Editing a minibinder against a phage gp6-like head-tail connector protein

A lone cysteine sat at one side of the binding site on this target, a phage gp6-like head-tail connector protein from bacteria. Beside it ran a mostly helical surface of leucines and isoleucines, bordered by charged residues. Every structure and effect described here came from computer prediction, and none was measured.

Target sequence: MAAELLTLEQAKNYLRVSYDEDDEEISGLILTAKAYIDSCVGTRYKDKANYENDEEYEKGRRIAALLLKKIVSDMYEVRSTTVGSNTKTDNITKTILDKLANVGA

Starting binder, 76 residues: SSSFFSSFSPIVKLLIFAFLIYLLEYYIKNGDEEKKKEMIKKIKEIKSQVKYKEEMENIINKFKEKYGEEIVKLFN

In silico complex, binder last:
């Protein structure tokens, strides 16, 4: 099945939030971030038919999920005032760059 | 393949371009000049390969409104 790009549970794990009190807010941030991505790149990336094969579709989904995660994290950090997570950002950036470097292999 | 970005489908290239612009914004805000320069280099490399020109221009224009033309010139 085509899973969501980012579930509430996945977002909470990334944000290191172990409590439920912010669930509605985090869910709203996910929706807002999805809308932001769509406004930037259009909606073609969501349709499997726009890719050459399933492998490329899954790569597109992984990149979009990482972008969504990054945007949600930044918005949540602004709400929570000062906790920057440069280590998390560097790890996401490194993961994407590593995946991009391995495409030809 | 000889180029880092040449093996990606057109949709994936657009998503990578969008993500690189987002990361550039992040590093500008955080004052990380080394990562900023790295992102500009990668953006310049992929820009000519993005086939969805209208969508790419939309992304560039939104970025330009926030950060000005000087930075945009660096990856044209």
């Amino acid at each position: 099945m085509a899973a969501e790009l980012l579930t509430l549970e996945q977002a909470k794990n990334y944000l290191r939030v172990s409590y439920d009190e912010d669930d509605e807010e985090i869910s709203g941030l996910i929706l807002t971030a999805k809308a932001y991505i769509d406004s930037c790149v259009g909606t073609r990336y969501k349709d499997k038919a726009n890719y050459e094969n399933d492998e490329e579709y899954e790569k597109g989904r992984r990149i979009a999920a990482l972008l969504l995660k990054k945007i949600v994290s930044d918005m949540y950090e602004v709400r929570s005032t000062t906790v920057g997570s440069n280590t998390k950002t560097d790890n996401i950036t490194k993961t994407i760059l590593d995946k991009l470097a391995n495409v030809g292999a | 393949s000889s180029s880092f970005f040449s093996s990606f489908s057109p949709i994936v290239k657009l998503l990578i371009f969008a993500f690189l612009i987002y990361l550039l914004e992040y590093y500008i805000k955080n004052g990380d000049e080394e990562k900023k320069k790295e992102m500009i280099k990668k953006i310049k490399e992929i820009k000519s390969q993005v086939k969805y020109k209208e969508e790419m221009e939309n992304i560039i224009n939104k970025f330009k409104e926030k950060y000005g033309e000087e930075i945009v010139k660096l990856f044209n």

The starting binder laid its first helix along the site, from target Tyr45 and Tyr51 at one end, across Ile63 and Leu67, to Lys70 and Thr89 at the other. Its N-terminal loop reached target Leu100, and its third helix lay against target Ser39, Cys40 and Arg44. Each round edited the best design so far, called the baseline.

Round 1 made L14A/Y22L in the first helix. Leu14 had rested on target Val41, while Tyr22 had touched target Leu67, Lys70 and Ile71 and hydrogen-bonded to Asp74. The variant was expected to be a weaker binder and was dropped. It had no reliable pose to inspect. Both edits shortened a contacting side chain and one removed a hydrogen-bonding hydroxyl, so either could have been responsible.

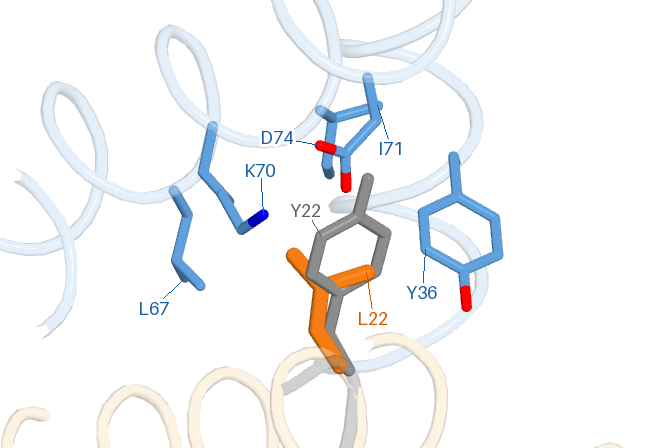
Y22L near target Leu67, Lys70, Ile71 and Asp74, with the old side chain in gray, the new one in orange and target residues in blue. Dashes in these pictures mark polar contacts in a single prediction; the text follows the consensus of the predictions, so the two can differ.

Round 2 tried F19L/K37I. Phe19, midway along the first helix, had lain against target Leu67 and Ile96; Lys37, in the second helix, had no lasting target contact. The pair was predicted to be helpful and became the baseline. Leu19 met target Ile63 and Leu67, Ile37 stayed off the interface, and binder Lys62 lost its hydrogen bonds to target Ser39. Leucine may have suited this aliphatic patch, though an indirect effect of Ile37 could not be excluded.

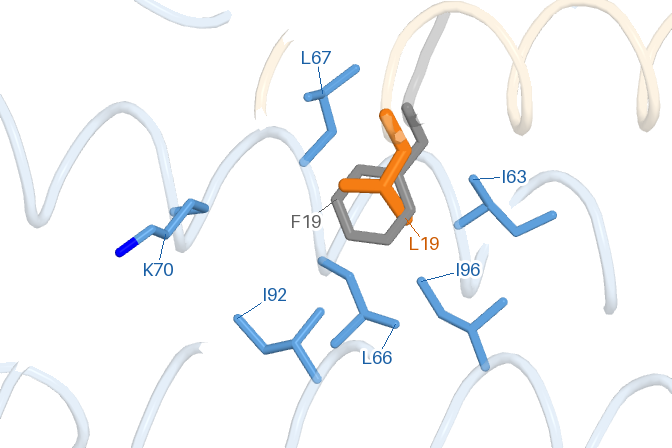
F19L among target Ile63, Leu66, Leu67 and Ile96.

In round 3 the edits were I11Y/Y22H. Ile11, near the start of the first helix, had nestled among target Arg44, Tyr45, Asn50 and Tyr51, and Tyr22 still spanned target Leu67, Lys70, Ile71 and Asp74. These edits were expected to hurt badly, and the baseline stood. The model could not place the variant with confidence. A tyrosine may have crowded the enclosed space at position 11, or histidine may have fallen short of the contacts at 22.

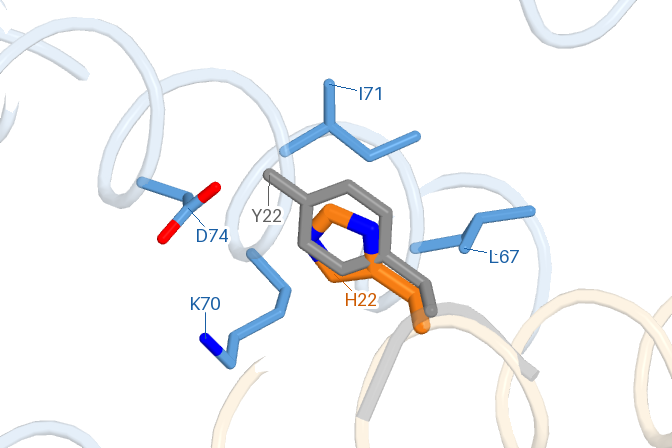
Y22H beside target Leu67, Lys70, Ile71 and Asp74.

Round 4 combined I16L/Y22E. Ile16 had touched target Ile63, and Tyr22 had kept its hydrogen bond to target Asp74. The result was expected to be a stronger binder, so both edits were kept. Leu16 only grazed target Ile63 and Leu100, while Glu22 made a salt bridge and a backbone hydrogen bond with target Lys70, despite the like charge of Asp74 nearby. Binder Ala18 also reached target Leu67. The charge pairing was a plausible benefit, but it was not tested alone.

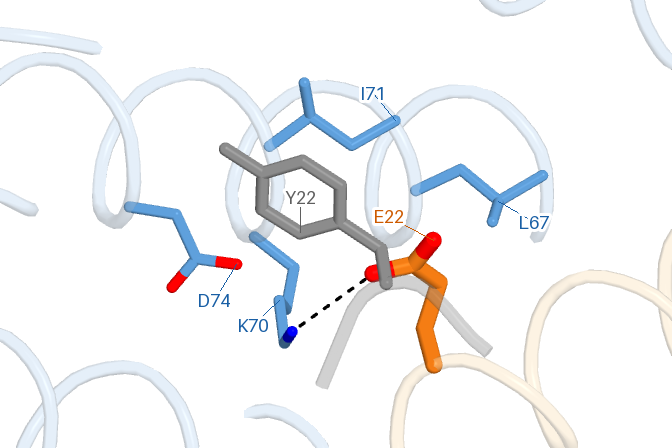
Y22E with target Leu67, Lys70, Ile71 and Asp74.

Round 5 introduced F4H/Y52L/N58D. Phe4, in the N-terminal loop, had touched target Gly104; Tyr52, in a later loop, had leaned on target Arg44; and Asn58, in the third helix, had hydrogen-bonded to the backbone of target Ser39. The combination was predicted to be very harmful and was discarded. No dependable pose emerged. Aspartate lacks the amide that lets asparagine donate a hydrogen bond, which may have mattered, as might the changes to two aromatic contacts.

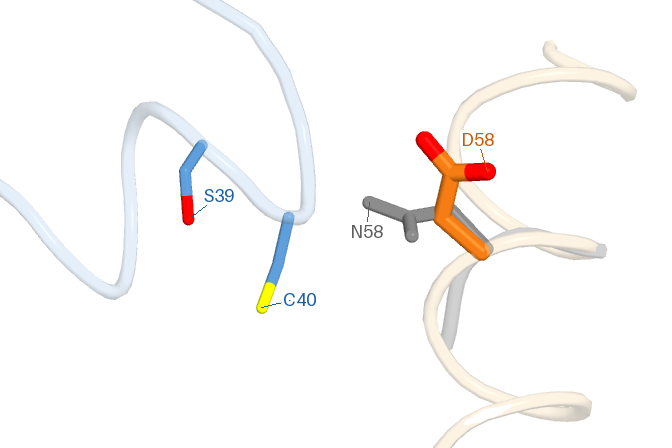
N58D near target Ser39 and Cys40, with the variant overlaid on the baseline pose.

Round 6 made the single edit L14I, where the leucine had contacted target Val41. It was expected to help and was carried forward. Ile14 touched the same valine. Elsewhere binder Asn30 gained a hydrogen bond to target Asp90, while a few contacts disappeared, including a salt bridge from binder Glu25 to target Lys70. The contacts did not clearly explain the gain.

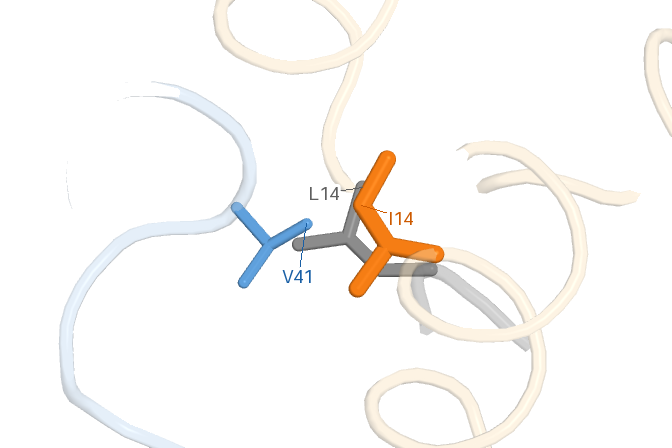
L14I against target Val41.

Round 7 paired E22G/E55R. Glu22 had formed a salt bridge with target Lys70, and Glu55, in the third helix, had touched target Val41 and paired with Arg44. This variant was expected to be a much weaker binder and was set aside. Its placement was uncertain. Arginine at 55 would have faced another positive charge, and glycine at 22 both removed a side chain and probably loosened the helix.

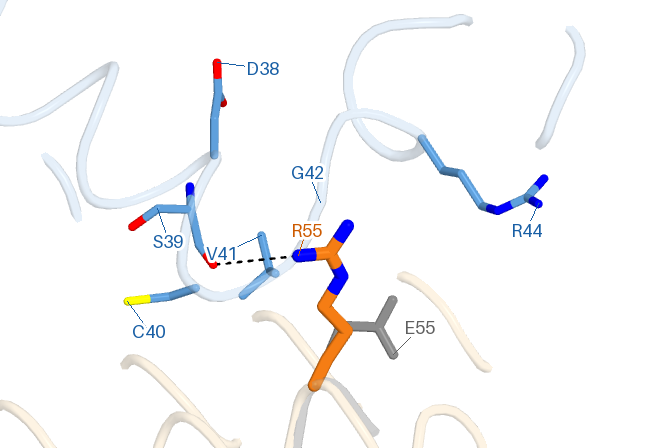
E55R near target Cys40, Val41 and Arg44.

Round 8 tested I14F/L19Y. Ile14 had sat on target Val41, and Leu19 by then touched target Leu66, Leu67 and Leu100. The prediction was that the pair would hurt severely, so the baseline was unchanged. No trustworthy complex was obtained. The two rings may have been hard to accommodate together, and the tyrosine would have brought a polar hydroxyl into a nonpolar patch.

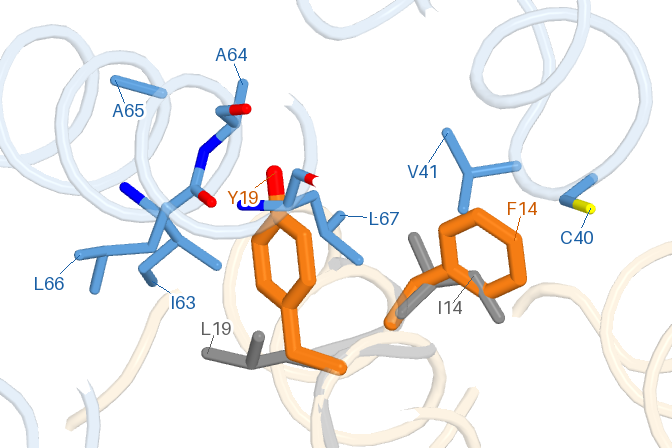
I14F/L19Y near target Val41, Ile63, Leu66 and Leu67, overlaid on the baseline pose.

Round 9 changed one third-helix residue, I59F; the isoleucine had rested against target Cys40. The edit was predicted to be strongly harmful and was not kept. Phe59 still touched the cysteine, and binder Glu25 regained its salt bridge, but the hydrogen bonds from binder Lys62 to target Ser39 and from binder Asn30 to target Asp90 were lost. The larger ring probably disturbed how the binder's helices sat on the target.

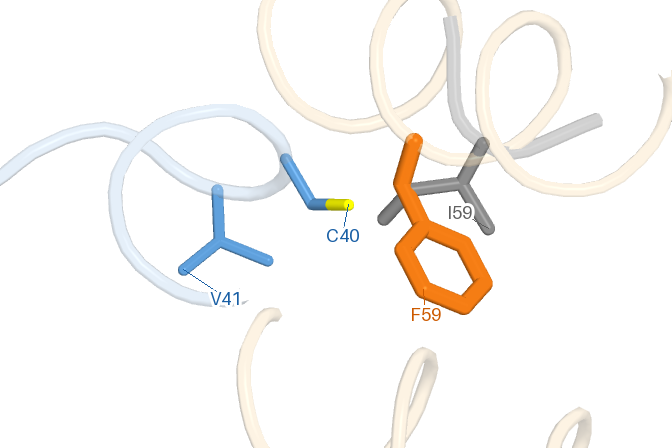
I59F beside target Cys40 and Val41.

Round 10 applied S2N/Y26K/N30K. Ser2, in the N-terminal loop, had no consistent contact. Late in the first helix, Tyr26 had covered target Thr89, Asp90 and Thr93, and both it and Asn30 had hydrogen-bonded to Asp90. The set was predicted to be harmless but no improvement, and the baseline remained. Lys26 merely brushed target Lys70, and Asn2 and Lys30 held no contact. The bonds to Asp90 seemed dispensable, although gains elsewhere, such as binder Glu22 touching target Leu67, may have compensated.

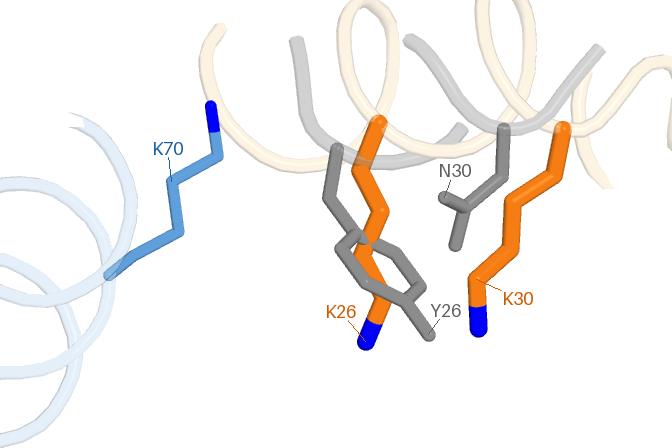
Y26K/N30K near target Lys70, with the baseline binder overlaid on the new pose.

Round 11 made Y26E alone, replacing the tyrosine that lay over target Thr89, Asp90 and Thr93. The design was expected to be a stronger binder and became the baseline. Glu26 formed a salt bridge with target Lys70 and a hydrogen bond with Thr89, though it too approached Asp74. Binder Phe4 and Leu16 also gained contact with target Leu100. An acid able to reach the lysine likely explained the advantage, since lysine at 26 had brought none.

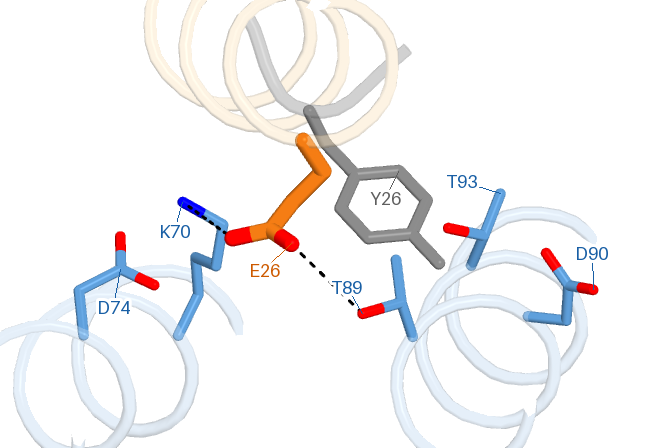
Y26E among target Lys70, Asp74, Thr89, Asp90 and Thr93.

Round 12 made L19V/E26Y. Leu19 had come to touch target Ile63, Leu66, Leu67, Ile96 and Leu100, and Glu26 had engaged target Lys70 and Thr89. The changes were expected to hurt a great deal and were dropped. Val19 reached only Leu67, and Tyr26 returned to its hydrogen bond with target Asp90. Part of the loss presumably came from undoing the previous round, and part from a valine too short to fill the hydrophobic patch.

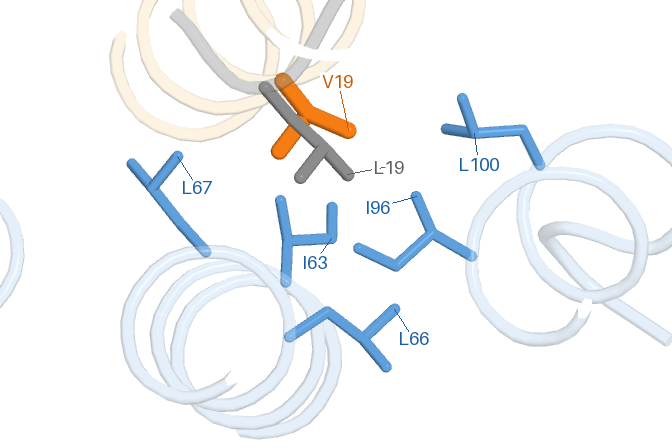
L19V facing target Ile63, Leu66, Leu67, Ile96 and Leu100.

Round 13 brought F8K/I14L/A18L. Phe8, in the N-terminal loop, had touched target Lys59 and Val103; Ile14 had touched target Val41; and Ala18, in the first helix, had touched target Leu67. Together the edits were predicted to be helpful, and all were kept. Leu18 spanned target Cys40, Val41 and Leu67, Leu14 stayed on Val41, and Lys8 only skimmed target Glu52. Binder Phe4 gained target Lys59, Arg62 and Ile63, while binder Ser9 lost its hydrogen bonds to target Glu56. Filling the space beside the cysteine was a likely benefit, though the loop's rearrangement could also have contributed.

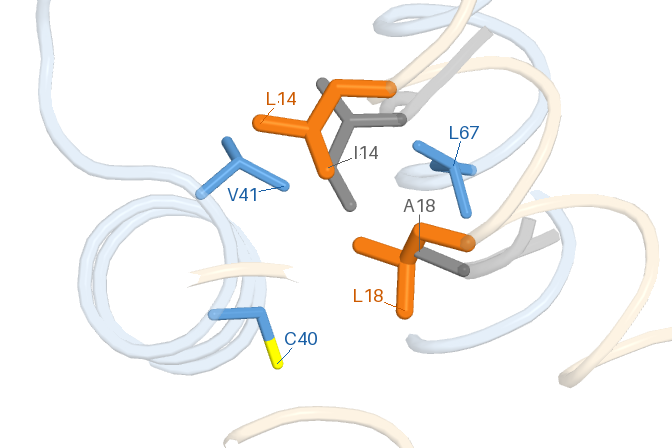
A18L and I14L next to target Cys40, Val41 and Leu67.

Round 14 tried L19F/E26L/N30Q. Leu19 had occupied the patch around target Leu67, Glu26 had paired with target Lys70, and Asn30 had bonded to target Asp90. The variant was expected to bind about as well as the baseline and was not adopted. Phe19 kept target Ile63, Leu66 and Leu67 but missed Ile96 and Leu100; Leu26 hardly reached Lys70, and Gln30 made no lasting contact. The contacts did not explain why these losses cost so little, but neither Leu19 nor Glu26 appeared indispensable by this stage.

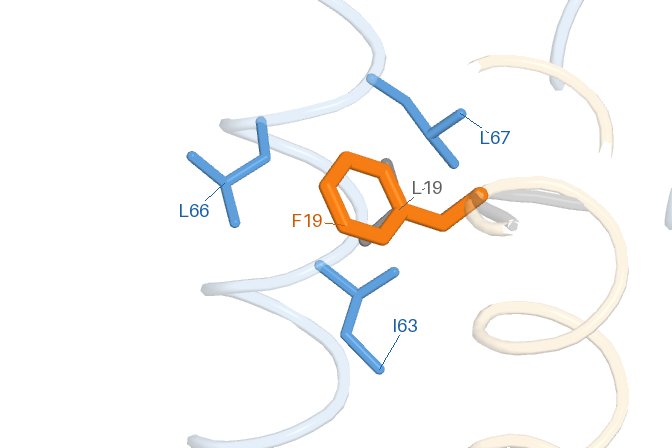
L19F near target Ile63, Leu66 and Leu67, with the baseline binder overlaid on the new pose.

Round 15 introduced L18D/E25R/Y52H. Leu18 had bridged target Cys40, Val41 and Leu67; Glu25, in the first helix, had paired with target Lys70 close to Asp74; and Tyr52 had rested on target Arg44. A far weaker binder was expected, and the edits were discarded. The pose was too uncertain to read. Burying an aspartate among nonpolar residues was a likely cost, although the charge reversal at 25 and the smaller ring at 52 could have added to it.

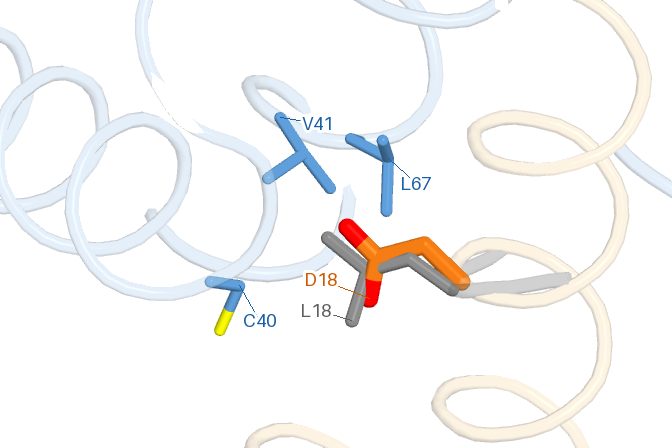
L18D near target Cys40, Val41 and Leu67, overlaid on the baseline pose.

Round 16 made F4L/E22K/K29I. Phe4 had touched target Lys59, Arg62, Ile63 and Leu100; Glu22 had paired with target Lys70; and Lys29, late in the first helix, had paired with target Asp74. The edits were predicted to be roughly neutral, leaving the baseline in place. Leu4 kept those contacts except Arg62, Lys22 only lightly touched the area around Lys70, and Ile29 had no stable contact. The salt bridge at 22 thus seemed optional, perhaps because binder Glu25 and Glu26 still offered negative charge nearby.

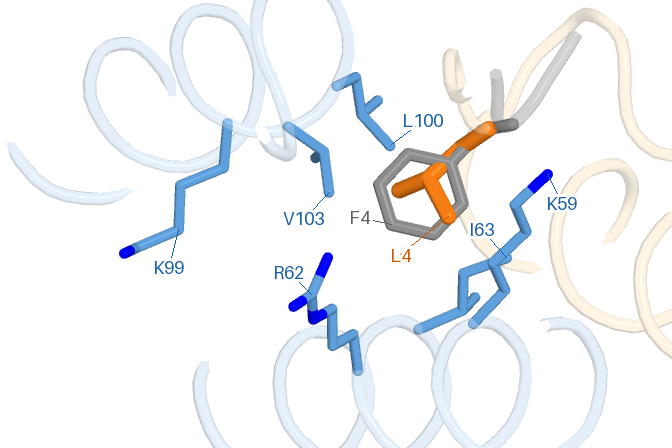
F4L among target Lys59, Arg62, Ile63 and Leu100.

The best design was the one from round 13, which had a confidently modelled interface and was expected to be a much stronger binder than the start. It carried F8K/I16L/A18L/F19L/Y22E/Y26E/K37I, with position 14 back at leucine.

Final binder: SSSFFSSKSPIVKLLLFLLLIELLEEYIKNGDEEKKIEMIKKIKEIKSQVKYKEEMENIINKFKEKYGEEIVKLFN

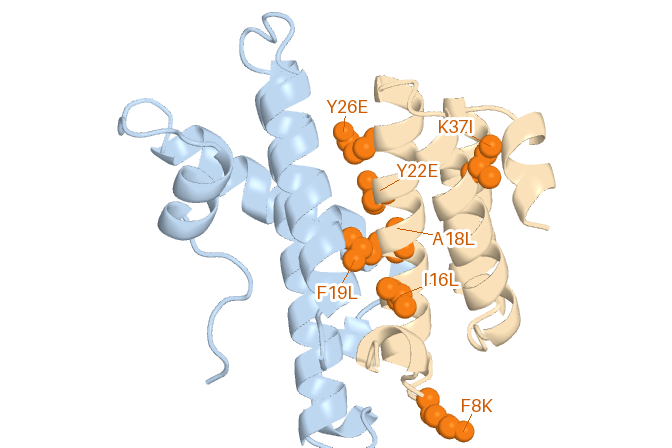
The final complex, with the target in pale blue, the binder in pale orange and side chains that differ from the start as orange spheres.

Overall, the predictions favored a helix with medium-sized hydrophobic side chains along the target's nonpolar strip. That meant binder Ile11 near target Tyr45 and Tyr51, leucine or isoleucine at 14 on target Val41, Leu18 between target Cys40 and Leu67, and leucine at 19, with phenylalanine tolerated, among target Ile63, Leu66 and Leu67. The unedited binder Leu15 and Leu23 extended this face, and phenylalanine or leucine at 4 covered target Ile63 and Leu100. At the polar edges, the predictions favored acids near target Lys70, most clearly binder Glu26, although the individual salt bridges there could be given up. The best design also retained binder Tyr52 and Glu55 at target Arg44, and binder Asn58 at the backbone of target Ser39.

The clearest thing to avoid was phenylalanine at binder position 59, against target Cys40. Other warnings came only from combined edits and were less certain: aromatic rings at 11 or 14, alanine at 14, valine or tyrosine at 19, aspartate at 18 or 58, glycine at 22, and a positive charge at 55 facing target Arg44.